# Shaping a nanobody against a Cellulomonas DUF4254 protein

The surface our nanobody covers is mostly helical, edged by loops, and mixes hydrophobic side chains with acidic and polar ones. It belongs to a DUF4254 domain-containing protein from Cellulomonas. Every structure and every change in binding here is predicted by computation, and none is confirmed by measurement.

Here is the target: MPILWCAHTDADQRGLLEALADWVSWLKDRYRLDHRVVPECWAQHSELVEELSALHLAWQVAYASTSPADAALTWHERFAMARIRFGDWVARTGCRPDAHRPPL

And here is the starting nanobody: EVQLVESGGGLVQAGESLRLSCAASGSDVGFIIMGWYRQPPGKQREGVAAIRLTGKTNYAESVKGRFAISKANAKNTVYLQMNSLRPEDTAVYYCKVLNYFGSYWGQGTQVTVSS

A model of the two together, with the target as the first chain:
């Protein structure tokens, strides 16, 4: 079932975004992702929020104690493709390492 | 269907302690945020404490240093240790859990602190 952000209250959306930000910070450090894949302003880009939250949900399922032994490998395959898409999207935004560029 | 079972409420005297627990079931995915809210008599429901999947905690200013939230991930259970209870802590305490699919509330458990 896909994530439906607009179905949450504003307060719950803020809480979920904060929790997502914690995980994204861990993800960036663990996998050495730089600003060209996940910029500092990622939370201001709806497409990145959608992709990162879907990736976070899939990560939780893949690392559940009840999951098949190879679930984490599948997650890493999907993560590799997601990193390519992030790079493409970030390149099109024109955002710099610490400066968000709003869409026109 | 997500179900929450709360326990541990009751009547205590000021200065005593209680431990609330909330066990969540019926979800294939874990909860990203678990927490406790309370509704004092005649007042609106207010946040008390929350814990994130990462273990990061947040507390209402009025309970800092007295209350401690924790979780047992293997049991999908969140706890609230309430120490040095005061009459103003009297309220119905609600467990709330949140994942990407929704928020879910317990039925509430009464905590009454007599002076």
């Amino acid at each position: 079932m896909p994530i439906l952000w607009c179905a949450h209250t504003d307060a719950d959306q803020r809480g979920l975004l904060e929790a997502l930000a914690d995980w994204v910070s861990w993800l960036k450090d663990r996998y050495r992702l730089d600003h060209r894949v996940v910029p500092e302003c990622w939370a201001q880009h709806s497409e990145l929020v959608e992709e990162l939250s879907a990736l976070h949900l899939a990560w939780q399922v893949a690392y559940a104690s009840t999951s098949p032994a190879d679930a984490a490998l599948t997650w890493h395959e999907r993560f590799a493709m997601a990193r390519i898409r992030f790079g493409d999207w970030v390149a099109r935004t024109g955002c710099r390492p610490d400066a968000h560029r709003p869409p026109l | 269907e997500v179900q929450l079972v709360e326990s541990g409420g009751g009547l205590v005297q000021a200065g005593e302690s209680l431990r609330l627990s909330c066990a969540a079931s019926g979800s294939d995915v874990g909860f990203i945020i678990m927490g406790w809210y309370r509704q004092p008599p005649g007042k609106q429901r207010e946040g008390v404490a929350a814990i994130r999947l990462t273990g990061k905690t947040n507390y209402a200013e009025s309970v800092k240093g007295r209350f401690a939230i924790s979780k047992a991930n293997a049991k999908n259970t969140v706890y609230l240790q309430m120490n040095s209870l005061r009459p103003e802590d009297t309220a119905v305490y609600y467990c709330k859990v949140l994942n990407y699919f929704g928020s879910y509330w317990g039925q509430g458990t009464q905590v009454t602190v007599s002076s």

We number residues sequentially along each chain, without an antibody scheme. Mutations are always in the binder, in its loops CDR1, CDR2 and CDR3. Each design builds on the best so far, which we call the baseline.

1. We begin with D28T/G30R/L53S. In CDR1, D28 and G30 have no lasting contact, while L53 in CDR2 rests against target Q60. In this variant, predicted recognition of the target improves. R30 just grazes Q60, and the other new residues find no steady partner. Elsewhere, binder R52 gains target A19 and binder N99 makes a backbone hydrogen bond to target H8, so the benefit may be indirect. We keep all three mutations.

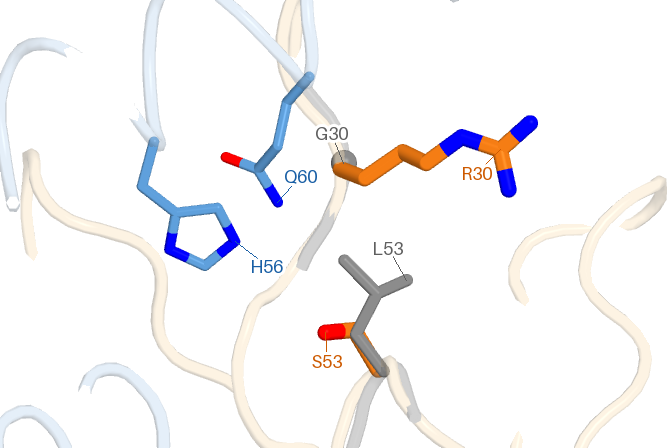
L53S and G30R near target H56 and Q60, with old side chains gray, new ones orange and target residues blue. In every panel, a dashed line is a polar contact in that particular model; a bond that most other predictions lack is treated as absent in the text.

2. Next is V29I/I32L/T54S. The old residues lie against target L57, L16 and D22, respectively. The predicted outcome is a gain of affinity. The nanobody shifts: L32 meets target Q60, I29 brushes it, and S54 makes a backbone hydrogen bond to D22, though salt bridges to D22 disappear. Binder T28 now pairs backbones with Q60, and binder F31 reaches target D22 and W23. This reseating of CDR1 probably helps, and we carry it forward.

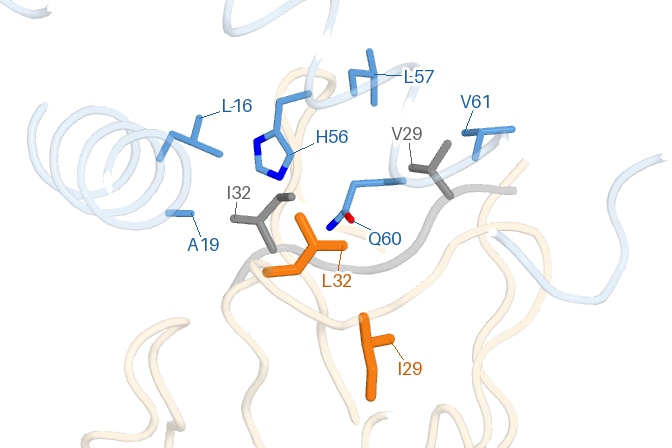
I32L and V29I with target L16, L57 and Q60.

3. In G26F/I33P, the glycine skims target V61, A64 and T66, and the isoleucine sits on target G15. On the target, we expect an improvement. F26 lies against T66 and makes a backbone hydrogen bond to it, while P33 makes only faint contact. The hold on that target loop may explain the gain, though the proline could contribute. Both join the baseline.

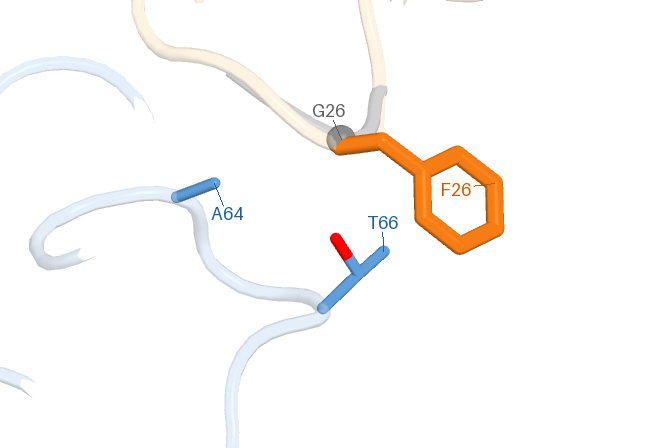
G26F beside target A64 and T66.

4. Now to CDR3, with L98K/N99V/Y100L. L98 touches target D12 and L16, and N99 touches target L57. Y100 nestles among target W5, L16, S53, H56 and L57, hydrogen-bonding to H56 and, by backbone, to target H8. In silico, affinity declines sharply. K98 forms a salt bridge with D12 and V99 keeps L57, but L100 retains only target S53, and the binder moves. The new charge pair apparently cannot replace so much packing.

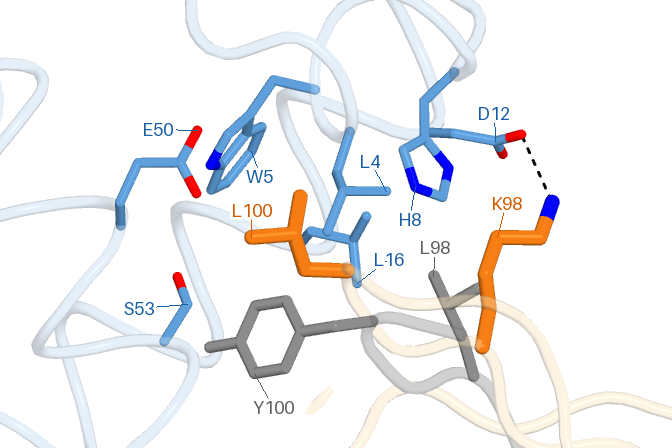
Y100L and L98K with target W5, D12, L16 and S53.

5. Consider S54N/F101M. S54 has its backbone bond to target D22, and F101 leans on target L57. So, against the baseline, the variant is predicted to bind tighter. N54 keeps that bond, while M101 holds L57 and also reaches target M1, P2 and I3. Binder Y100 adds target L20. Flexible methionine plausibly fits the target's nonpolar N-terminus better than a rigid ring does, although neither mutation is tested alone. We adopt both.

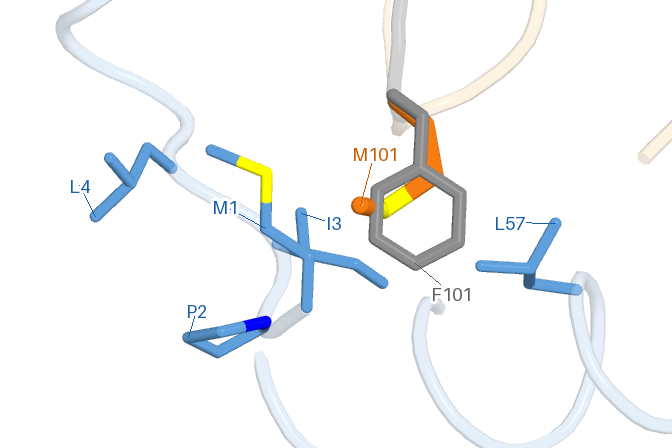
F101M with target M1, P2, I3 and L57.

6. F26R/F31I/S53K changes three contacts. F26 holds target T66, and F31 lies against target D22, W23, W26 and W59. Binder S53 by now touches target A19 and hydrogen-bonds to D22. Predicted recognition is far poorer than in the baseline. The binder cannot be placed reliably, so we can only suspect that lost aromatic packing or a crowded lysine is responsible. We stay with design 5.

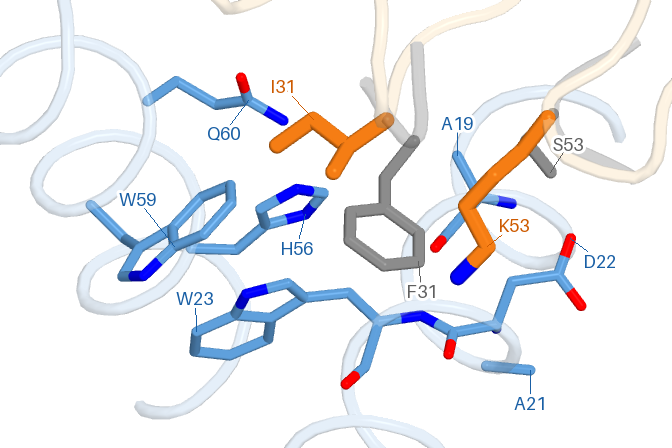
F31I and S53K, laid onto the baseline's pose, near target A19, D22, W23 and W59.

7. With I29M/L32I, we alter I29, which brushes target Q60, and L32, which rests on it. The predicted outcome is a loss of affinity. I32 still meets Q60, and M29 has no steady partner. Binder T28 gains packing, but it and binder R30 each lose a hydrogen bond to Q60. Even conservative swaps, it seems, can disturb how this loop sits.

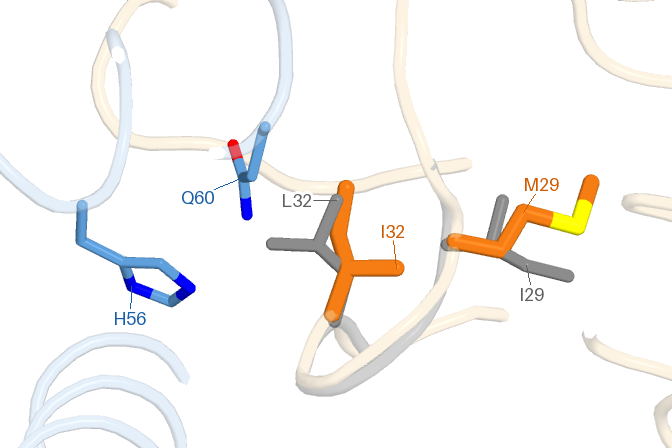
L32I and I29M near target H56 and Q60.

8. Take T28M/R30H. T28 touches target Y63 and hydrogen-bonds to target Q60, including backbone to backbone; R30 also has a backbone bond to Q60. We expect a large impairment. H30 settles against target W23, W26 and W59, with backbone bonds to target H56 and Q60. But M28 disengages, the backbone pairing passes to binder S27, and binder F26 leaves target T66. The loop has probably slipped out of register.

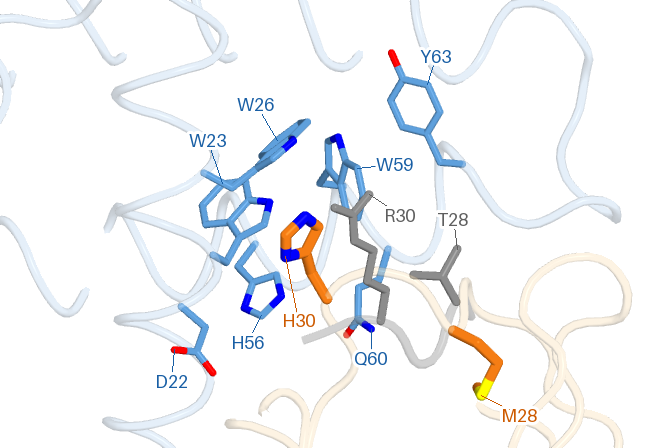
R30H and T28M with target W23, W26, W59, Q60 and Y63.

9. L32V/L98G replaces two leucines, the first on target Q60, the second on target D12 and L16. In silico, affinity falls far below the baseline. Both new residues make only glancing contact, and again binder S27 takes over the pairing with Q60 from T28. The shorter side chains likely leave gaps, and glycine may also loosen CDR3.

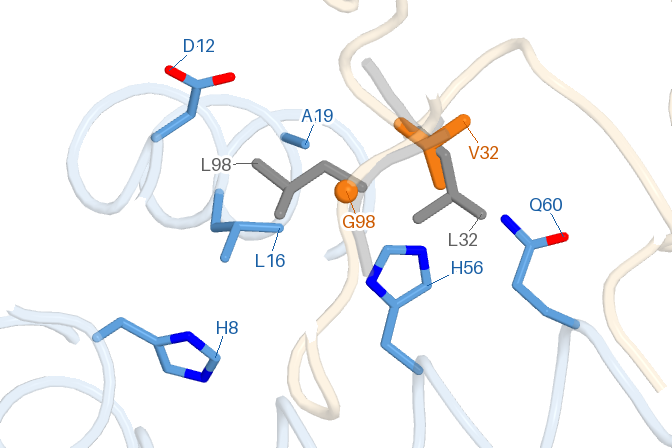
L98G and L32V with target D12, L16, A19 and Q60.

10. In T28F/I29L/S53P, T28 bonds to target Q60, I29 grazes it, and binder S53 engages target A19 and D22. Against the baseline, this variant is predicted to bind much more weakly. F28 finds target W59 but gives up Q60, L29 has no lasting contact, and P53 keeps only A19. Proline has no hydroxyl to offer D22, and lost hydrogen bonds in both loops are a plausible cause.

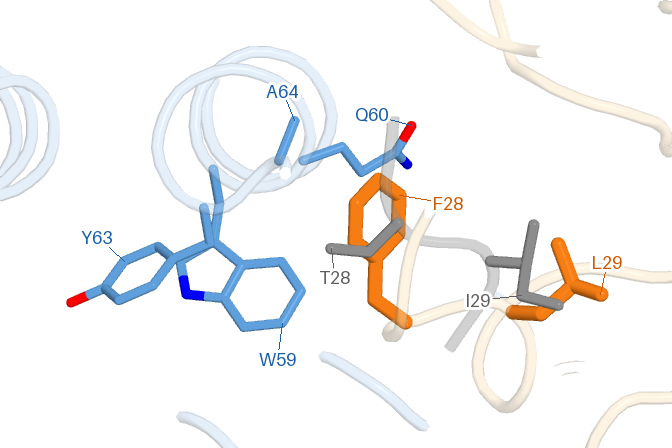
T28F and I29L near target W59, Q60 and Y63.

11. Then comes F26G/T28L/G102T. F26 holds target T66, T28 engages target Q60 and Y63, and G102 skims target H8. Predicted recognition is about equal to the baseline's. G26 and T102 make only light contact, but L28 preserves the backbone pairing with Q60 and lies against target W59, Y63 and A64. That packing may offset the missing ring. Design 5 remains our baseline.

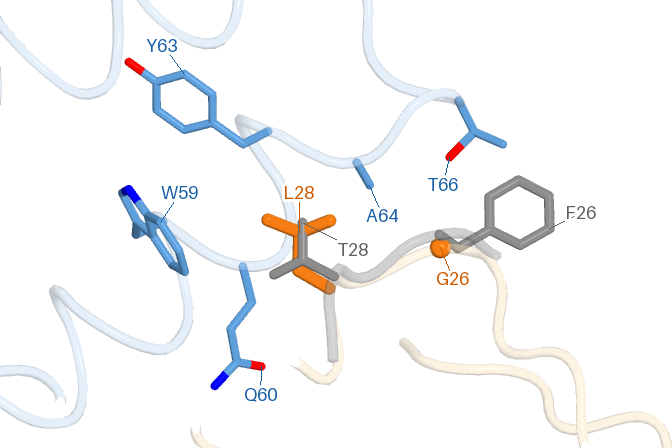
T28L and F26G with target W59, Q60, Y63, A64 and T66.

12. For R30F/G102Y, recall that R30 has a backbone bond to target Q60 and G102 hardly reaches target H8. The predicted outcome is a large loss of affinity. F30 trades that bond for contact with target W59, and Y102 gains nothing. Binder F26 and T28 lose hydrogen bonds to target T66 and Q60, suggesting that CDR1 sits less well.

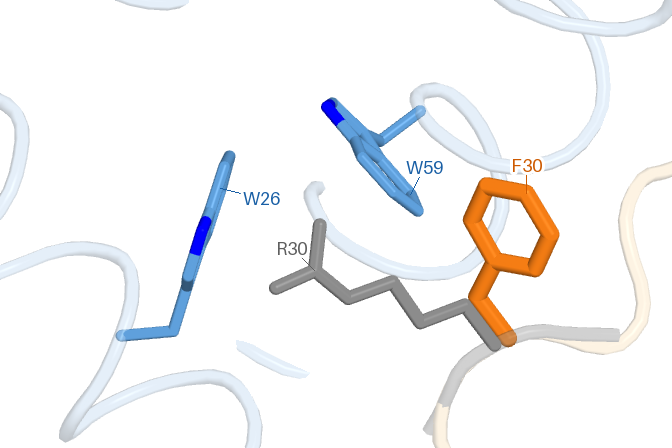
R30F beside target W26 and W59.

13. F26G/S53L/N54T changes the ring on target T66 and two CDR2 residues that hydrogen-bond to target D22. Here we expect a severe impairment. G26 keeps the backbone bond to T66, and L53 rests on target A19 and D22, but neither L53 nor T54 bonds to D22. Since F26G is tolerated in design 11, albeit with different partners, suspicion falls on CDR2.

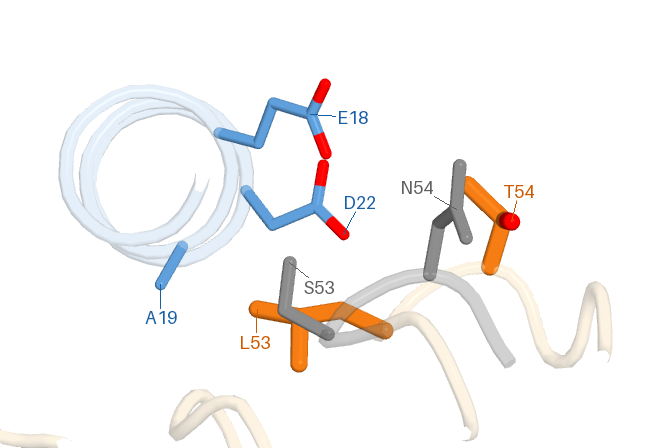
S53L and N54T with target E18, A19 and D22.

14. We turn to S53L/N99D/Y100V. Binder S53 bonds to target D22, N99 lightly touches target H8, L16 and L57, and Y100 fills the pocket around target W5, L16 and H56. In silico, affinity drops steeply. No trustworthy arrangement emerges, so contacts cannot explain the result, though valine is plausibly too short for that pocket.

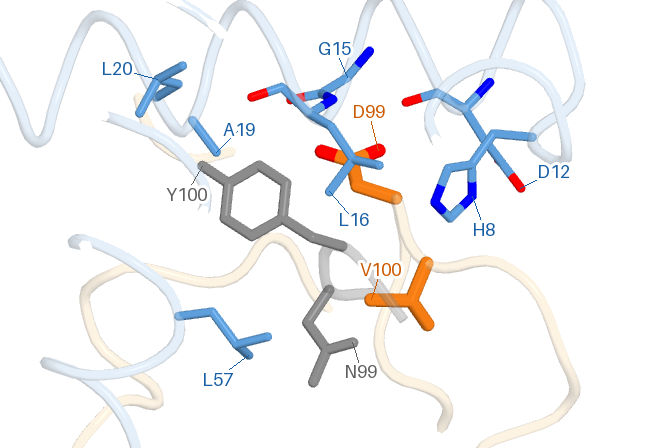
Y100V and N99D, laid onto the baseline's pose, near target H8, L16, L20 and L57.

15. In I29S/L98V, the isoleucine grazes target Q60 and the leucine covers target D12 and L16. So, versus the baseline, modelled binding is far weaker. Locally, little explains it: V98 keeps both partners and S29 stays peripheral. Yet binder F26 loses target T66, and binder T28 loses its backbone pairing with Q60. Perhaps I29 supports the shape of CDR1.

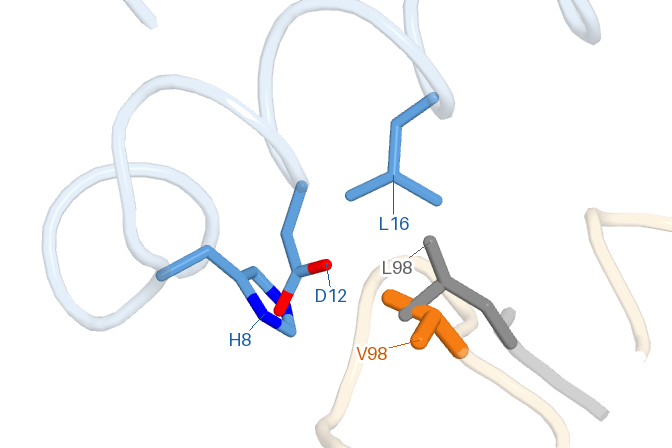
L98V with target H8, D12 and L16.

16. Next, S53F/Y100A/M101E. Binder S53 meets target A19 and D22, Y100 occupies its pocket, and M101 spans the target's N-terminus and L57. Predicted recognition is much poorer. The binder repositions, with F53 against target D22, W23, W26 and W59. A100 retains only L57 and the backbone bond to target H8, and E101 only target M1. Emptying the pocket and putting charge on a nonpolar patch may both cost binding.

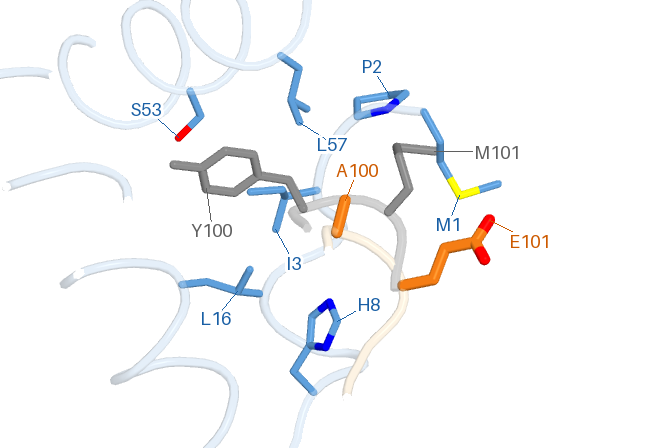
Y100A and M101E with target M1, I3, H8, L16 and L57.

17. In R30I/L98G/Y100F, R30 bonds to target Q60, L98 covers target D12 and L16, and Y100 bonds to target H56 within its pocket. The predicted outcome is a heavy loss of affinity. The binder's position is too uncertain to read contacts. Phenylalanine lacks the tyrosine hydroxyl, but we cannot single that out, since L98G also accompanies the decline in design 9.

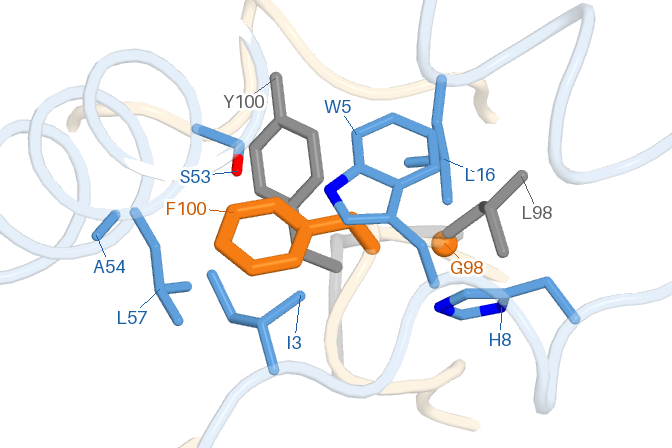
Y100F and L98G, laid onto the baseline's pose, near target W5, H8, L16 and L57.

18. Now S27L/S53H/Y100L. S27 skims target Q60, V61 and A64, binder S53 meets target A19 and D22, and Y100 sits in its pocket. We expect a strong impairment. L27 rests on Q60, and H53 keeps both partners and adds target E18, though binder N54 loses its bond to D22. L100 lets go of target I3, L20, H56 and L57. The added contacts apparently cannot make up for these losses.

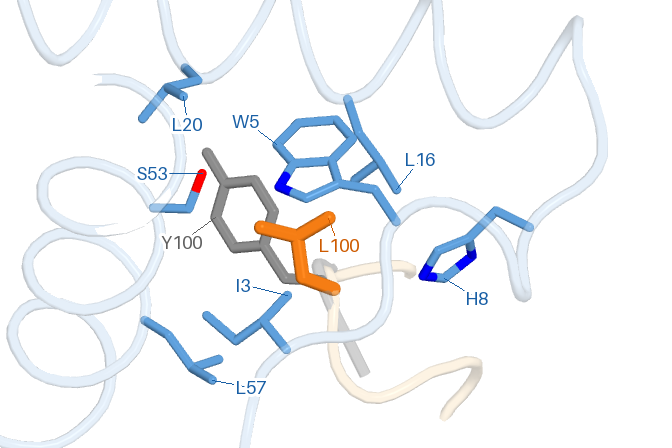
Y100L among target I3, W5, L16, L20 and L57.

Our best design overall is therefore design 5, carrying G26F/D28T/V29I/G30R/I32L/I33P/L53S/T54N/F101M. It is predicted to bind far better than the starting nanobody, and its interface is modelled with confidence.

Its sequence is: EVQLVESGGGLVQAGESLRLSCAASFSTIRFLPMGWYRQPPGKQREGVAAIRSNGKTNYAESVKGRFAISKANAKNTVYLQMNSLRPEDTAVYYCKVLNYMGSYWGQGTQVTVSS

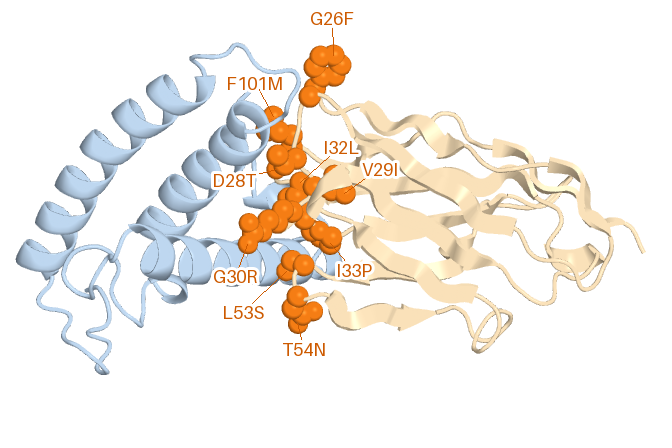
The whole final complex, with the target pale blue, the binder pale orange and side chains that differ from the start as orange spheres.

What, then, does this target want? Mutations always come in groups here, so individual preferences are inferences. In CDR3, the predictions favor tyrosine at 100, filling a largely hydrophobic pocket and hydrogen-bonding to target H56. Every design that replaces it fares far worse. Beside it, they favor leucine at 98, over target D12 and L16, and a flexible, nonpolar methionine at 101, against the target's N-terminus.

In CDR1, they favor a loop shaped so that position 28 pairs backbones with target Q60, as threonine and leucine both allow. Isoleucine at 29, arginine at 30 and leucine at 32 go with that shape, and an aromatic ring at 31 meets the target's tryptophans. Phenylalanine at 26 adds contact with target T66 but appears dispensable in some settings. In CDR2, they favor arginine at 52 opposite target E18, and small polar residues at 53 and 54 that hydrogen-bond to target D22.

The predictions argue against shrinking the side chains at 98 and 100, putting bulk at 53, and gaining hydrophobic contact in CDR1 at the price of its backbone pairing with target Q60.